# Side-chain changes in a nanobody designed against a plasmid stabilization protein

The target was a plasmid stabilization protein from the Bacteroidota/Chlorobiota group.

Target sequence: MTYEISFSKKAKKELFALPTQTIERIVSAIGDLAENPRPRGCKKLEASETYRIAVGDYRIIYDIADKIRIVTIIKIGHRKEVYRS

Starting nanobody, numbered sequentially along the chain: QVQLQESGGGLVQPGGSLRLSCAASGYTSSAEWKNWVRQAPGEGREWVSGIFKSSGTTYYADSVKGRFTIARDNVKNTLYLLMDSLKSDDTAVYYCARIAWRTSDLKMLLYWGQGTQVTVSS

Structure prediction before any mutation:
């Protein structure tokens, strides 16, 4: 079952601020969430359905809504900064 | 292989208007997200506006909301950015960028255009 991928306004801005090669790697990893939103190595961040995957030094924070099969990309940032806001 | 080409840039006075176009050619799959992104000299890239395929919903950065309009023509496979009330801060190279599924393996990929210069100066 395939999930639809959506991006928050914040994540849209954050993604395109990155170097092109980094954007490509992150986009590839985000695309894989459509087939498996809880891949090996993902981490659940809270009691809610909020998760994190890693791409190099970057972290992608996302929500999963299983009932409507949507993954929403919430934040994208460097591992030292992504959790601060 | 997908190719994107922007056009419509130029020199314009503050308060002026321009329409940018982005034509897509080559083998294409369903595009999930069509975007305009800009980069001013010596600065990082700034996402400007986008359209999602599934909903057709348009989104704008706060810096351009109310002044810029994104539109698409699916028959011509062309993305537009209508820019009104231009300011000097809008001076940048404008790129179209498309996130789309490659049909052969359903991998999500990023495609960029070549860029078109917009200069807002008196």
């Amino acid at each position: 079952m395939t999930y639809e991928i959506s991006f928050s306004k914040k994540a849209k801005k954050e993604l395109f601020a990155l170097p092109t090669q980094t954007i490509e790697r992150i986009v590839s990893a985000i695309g894989d969430l459509a087939e498996n939103p809880r891949p090996r190595g993902c981490k659940k961040l809270e009691a809610s359905e909020t998760y994190r995957i890693a791409v190099g030094d970057y972290r992608i924070i996302y929500d999963i809504a299983d009932k409507i099969r949507i993954v929403t990309i919430i934040k994208i940032g460097h591992r030292k900064e992504v959790y601060r806001s | 292989q997908v190719q994107l080409q922007e056009s419509g840039g130029g020199l314009v006075q503050p308060g002026g208007s321009l329409r940018l176009s982005c034509a897509a050619s080559g083998y294409t799959s369903s595009a999930e997200w069509k975007n305009w992104v800009r980069q001013a000299p010596g600065e990082g890239r700034e996402w400007v506006s986008g359209i999602f395929k599934s909903s057709g919903t348009t989104y704008y950065a706060d810096s351009v909301k109310g002044r810029f309009t994104i539109a698409r023509d699916n028959v011509k496979n062309t993305l537009y950015l209508l820019m009104d009330s231009l300011k000097s801060d809008d001076t940048a190279v404008y790129y179209c960028a498309r996130i789309a599924w490659r049909t052969s393996d359903l991998k999500m990929l990023l495609y960029w255009g070549q860029g078109t210069q917009v200069t807002v100066s008196s």

All structures and outcomes described here were predicted by a model, and none was verified by measurement.

## The hydrophobic centre and CDR3

The first variant carried W33→V + F52→Y + I99→V + L110→W. Binder W33 and F52 had lain against target F7 and K12, while W33, I99 and L110 all met target F16. Relative to the parent sequence, the edits made the nanobody a far poorer predicted binder. No reliable complex emerged, perhaps because shrinking two side chains around F16 while enlarging a third spoiled their fit.

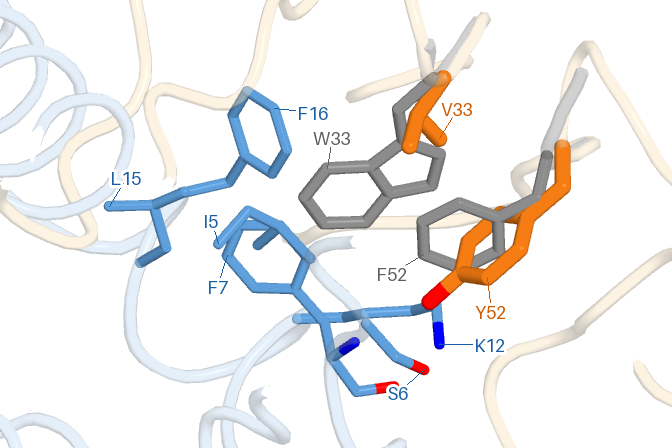
F52→Y + W33→V overlaid on the parent pose near target F7, K12 and F16, with old side chains gray, new ones orange and target residues blue. The close-ups each come from a single predicted structure, whose polar contacts are dashed; some don't hold up in repeat predictions, and the text doesn't count them.

In S54→E + A97→K + I99→F + L110→F, the serine had only grazed target E4, whereas the other three residues bordered target F16. The verdict was likely much worse binding. The model could not place the binder securely; a lysine charge and two added rings may have been too much for a close-packed, nonpolar site.

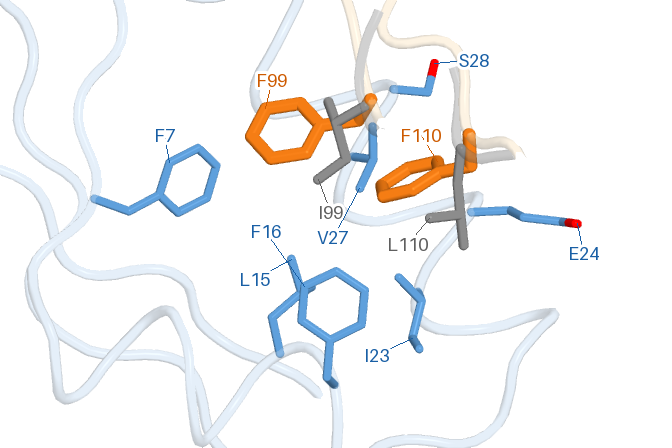
L110→F + I99→F overlaid on the parent pose near target F16, I23 and V27.

Y59→I + L110→R replaced a tyrosine that brushed target K12 and a leucine resting on target F16, I23 and E24. Under these edits, the interface was expected to become far weaker. No dependable arrangement was found. Arginine could in principle pair with E24, but plausibly made a poor substitute for leucine against the two hydrophobic residues.

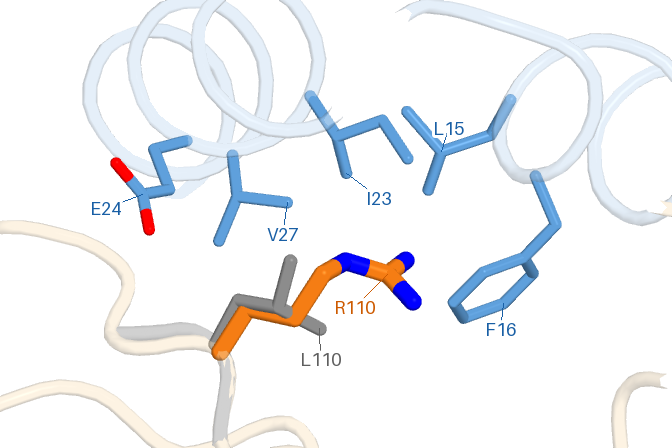
L110→R overlaid on the parent pose beside target F16, I23 and E24.

M108→H + L109→F altered a methionine that contacted target I5, V27 and G31, and a leucine that scarcely reached V27. The pair made the nanobody a poorer modelled binder than the parent sequence. Binder F109 met target S28, but H108 held no steady contact. Binder W101 also traded target A34 for F7, and binder L110 lost target F16. The new ring apparently did not repay the lost nonpolar packing.

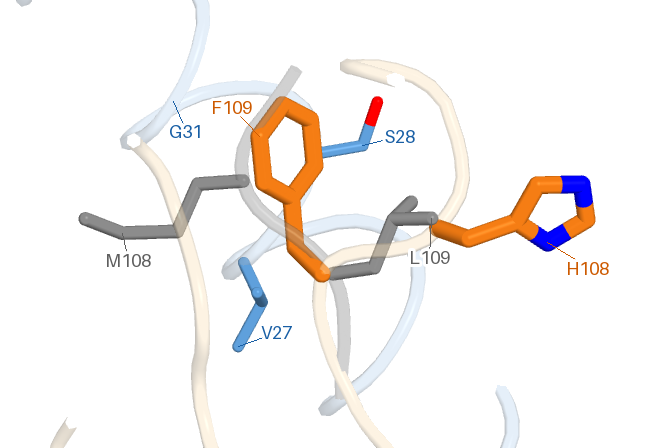
M108→H + L109→F near target V27, S28 and G31, with the parent overlaid on the variant's pose.

W33→Y + M108→L changed the tryptophan on target F7, K12 and F16 together with the methionine on target I5, V27 and G31. In short, binding was likely much worse. Both substitutions were chemically conservative, and without a trustworthy complex there were no contacts to explain the loss.

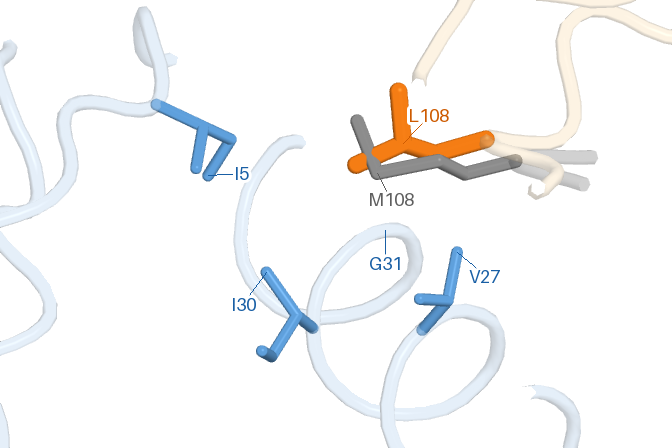
M108→L beside target I5, V27, I30 and G31.

I99→Q + M108→T replaced two residues that shared target V27, the first also touching F16. The predicted interface became far weaker. The binder's position was left uncertain, plausibly because polar side chains give up favorable contact with water when they cover a hydrophobic patch.

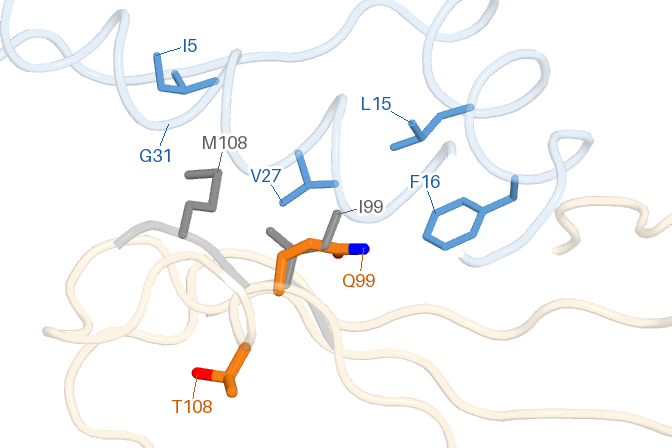
M108→T + I99→Q overlaid on the parent pose near target I5, F16 and V27.

## The CDR1 and CDR2 flank and the neighboring CDR3 contacts

In F52→L + Y59→F, the phenylalanine had contacted target F7 and K12, and the tyrosine had skimmed K12. Relative to the parent sequence, the result was a roughly equivalent predicted binder, and it was not retained. Binder L52 made no stable contact while F59 settled against target K12, so a loss and a gain may have cancelled.

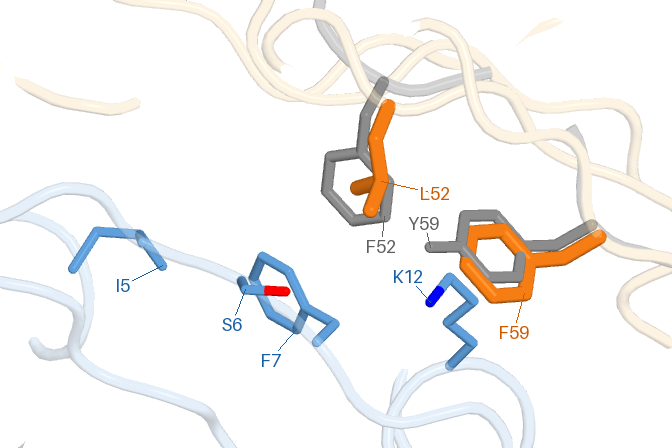
F52→L + Y59→F near target F7 and K12.

Y59→W + A97→Y + I99→E + L109→V changed two residues packed against target F16, A97 and I99, and two with marginal contacts to target K12 and V27. The outcome was likely much worse binding. No convincing complex formed; crowding at binder position 97 and a buried charge at 99 were both possible causes.

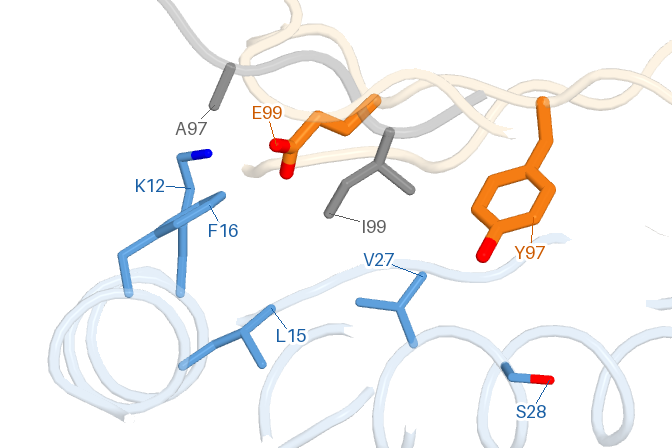
I99→E + A97→Y near target L15, F16 and V27.

A97→H + W101→M replaced the alanine against target F16 and the tryptophan over target G31 and A34. With these edits, the interface was computed to become much weaker. The binding geometry was unresolved. Histidine may not have fitted where a methyl group had sat, although its effect was not isolated.

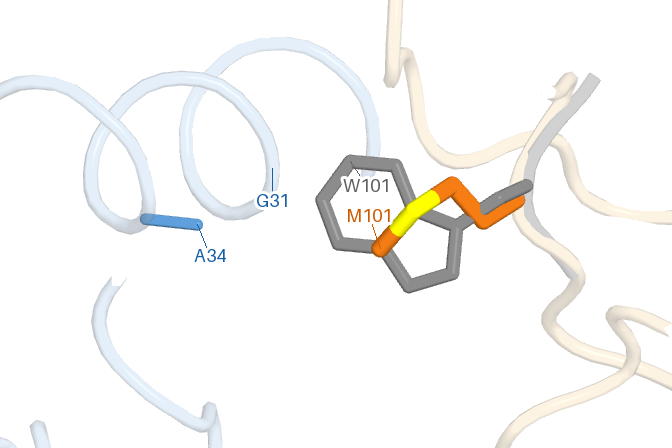
W101→M overlaid on the parent pose beside target G31 and A34.

W33→Y + Y59→W reduced the ring touching target F7, K12 and F16 and enlarged the one at the fringe of K12. These edits made the nanobody a better predicted binder, and the variant became the parent sequence. Binder Y33 packed against target I5 and F7 and hydrogen-bonded to the I5 backbone, W59 lay on target K12, and binder R45 gained a hydrogen bond to the target F16 backbone. Tyrosine may have suited the target strand by offering both a ring and a hydroxyl, though its earlier result alongside M108→L suggested that context mattered.

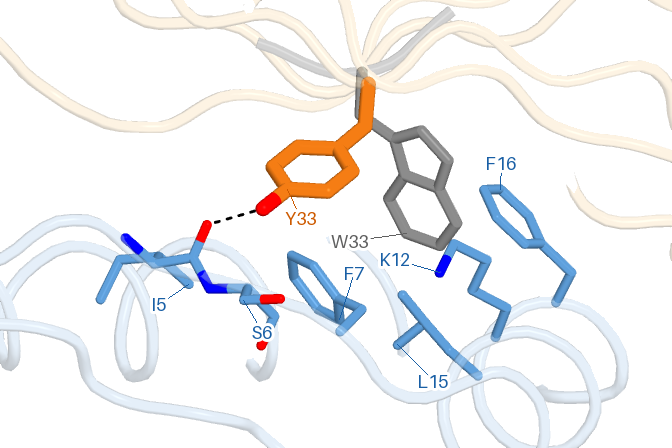
W33→Y near target I5, F7, K12 and F16.

The next variant carried K34→D + F52→S + W59→Y + M108→L. Binder K34 had no regular partner, F52 now touched target E4, W59 covered target K12, and M108 met target I5, V27 and G31. The verdict was likely better binding, and all four edits were carried forward. Binder D34 and S52 made no steady contacts, Y59 kept target K12, and L108 exchanged target I5 for I30. Leucine plausibly fitted this helical surface, but the contacts did not explain why Y33 and L108 together now fared so differently than before.

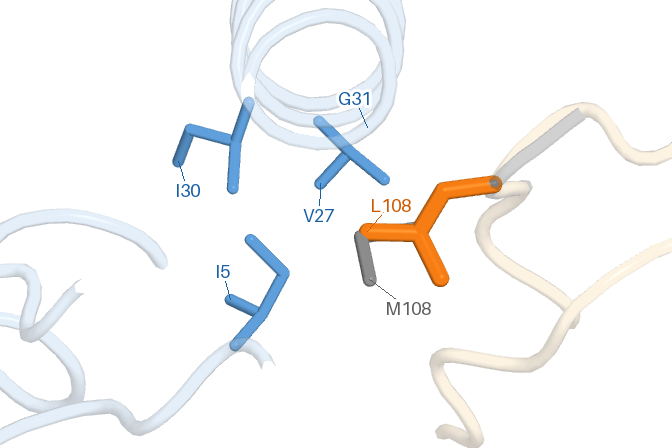
M108→L among target I5, V27, I30 and G31.

## The rim of the interface and the target helices

S104→R + L106→A changed two CDR3 residues with no persistent target contact. Under these edits, the modelled interface became weaker. Neither replacement engaged the target, so contacts offered no explanation; an effect on loop shape was one possibility.

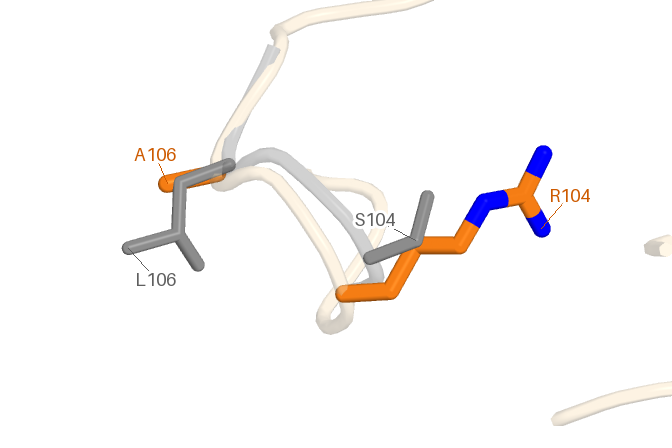
L106→A + S104→R, with no target residue near enough to be drawn.

Y59→E + L108→K put charges in place of the tyrosine on target K12 and the leucine on target V27, I30 and G31. Compared with the parent sequence, this was a far poorer predicted binder. Binder E59 touched target K9 and formed a salt bridge with K12, but K108 merely grazed target E24. Binder W101 shifted from target A34 to I5, F7 and V27, and binder Y33 lost F7. The salt bridge probably could not offset the disrupted hydrophobic packing.

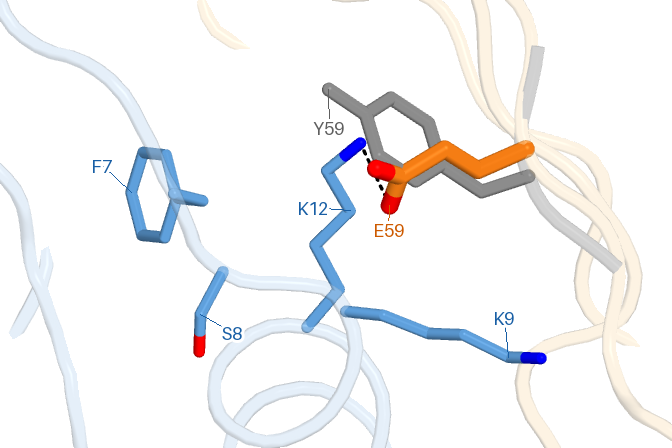
Y59→E near target S8, K9 and K12.

Y59→M + W101→V removed two aromatic rings, one on target K12 and the other on target G31 and A34. In short, binding was likely better, and this variant became the parent sequence. Binder M59 lay against target S8 and K9, while V101 had no lasting contact. Binder N35 and S54 gained hydrogen bonds to target K12 and E4, respectively. Flexible methionine, or reduced bulk at 101, may have let this flank settle more closely.

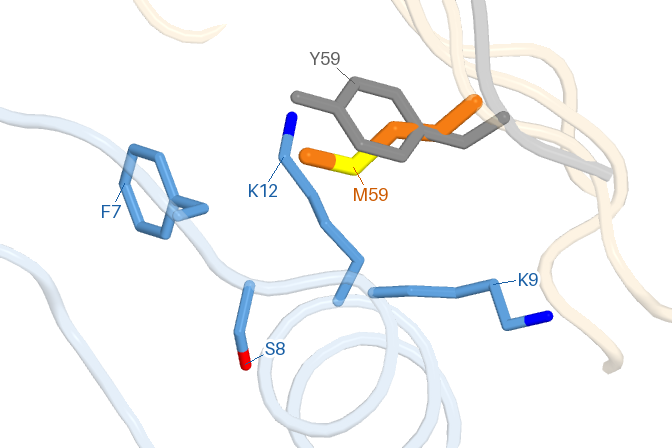
Y59→M near target S8, K9 and K12.

N35→E + M59→W replaced the asparagine that bonded to target K12 and touched F16, along with the methionine on target S8 and K9. The interface was expected to become far weaker, and the model found no reliable placement. Since an earlier parent had accommodated W59, the longer, charged side chain beside target F16 was the likelier cause.

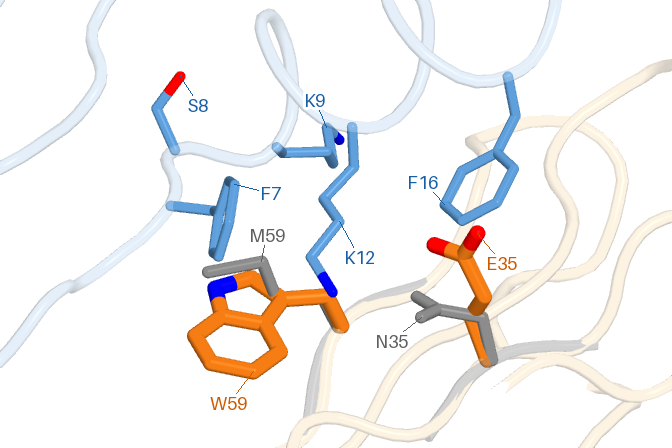
M59→W + N35→E overlaid on the parent pose near target K9, K12 and F16.

In S54→R + M59→Y + I99→L + L110→I, the serine had bonded to target E4 and the methionine had touched target S8 and K9. Binder I99 and L110 had together covered target F16, I23, E24 and V27. The edits made the nanobody a far poorer predicted binder than the parent sequence. Binder R54 formed a salt bridge with target E4, Y59 returned to target K12, and L99 and I110 kept their partners, L99 adding target F7. However, binder N35 lost its bond to target K12, Y33 its packing on target I5, and L108 its contact with target I30. Altered branching at the centre may have shifted the binder, though the contacts alone did not account for so large a decline.

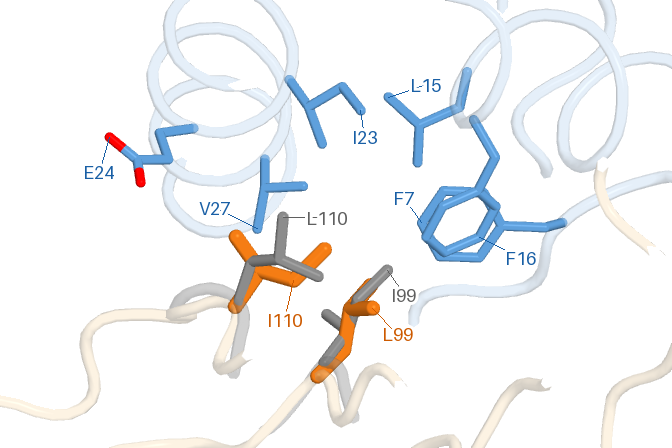
L110→I + I99→L near target F7, F16, I23 and V27.

## The interface as a whole

The best design carried W33→Y + K34→D + F52→S + Y59→M + W101→V + M108→L. It was predicted to bind far better than the starting nanobody, with a confidently modelled interface.

Final sequence: QVQLQESGGGLVQPGGSLRLSCAASGYTSSAEYDNWVRQAPGEGREWVSGISKSSGTTMYADSVKGRFTIARDNVKNTLYLLMDSLKSDDTAVYYCARIAVRTSDLKLLLYWGQGTQVTVSS

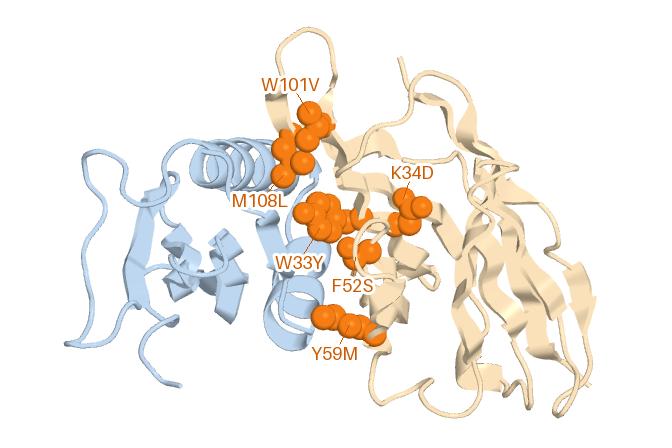
The final complex, with the target pale blue, the binder pale orange and side chains that differ from the start as orange spheres.

The predictions favored a closely fitted, largely nonpolar enclosure for target F16, formed by binder N35, V37, W47, A97, I99, L110 and W112. Alanine at 97, isoleucine at 99 and leucine at 110 appeared worth preserving: every variant that changed them fared far worse, although none was edited alone. Position 108 favored leucine or methionine against target V27 and G31.

Around this centre, the preferred design placed binder Y33 on the target strand at I5 and F7, and an uncharged side chain at 59 near target K9. Large rings at 52 and 101 were dispensable. Binder N35, R45 and S54 supplied hydrogen bonds, while D62 and K107 formed salt bridges with target K9 and D32. The predictions argued against added bulk or charge beside target F16, against polar residues at binder positions 99 and 108, and against accepting a new salt bridge at the expense of existing packing.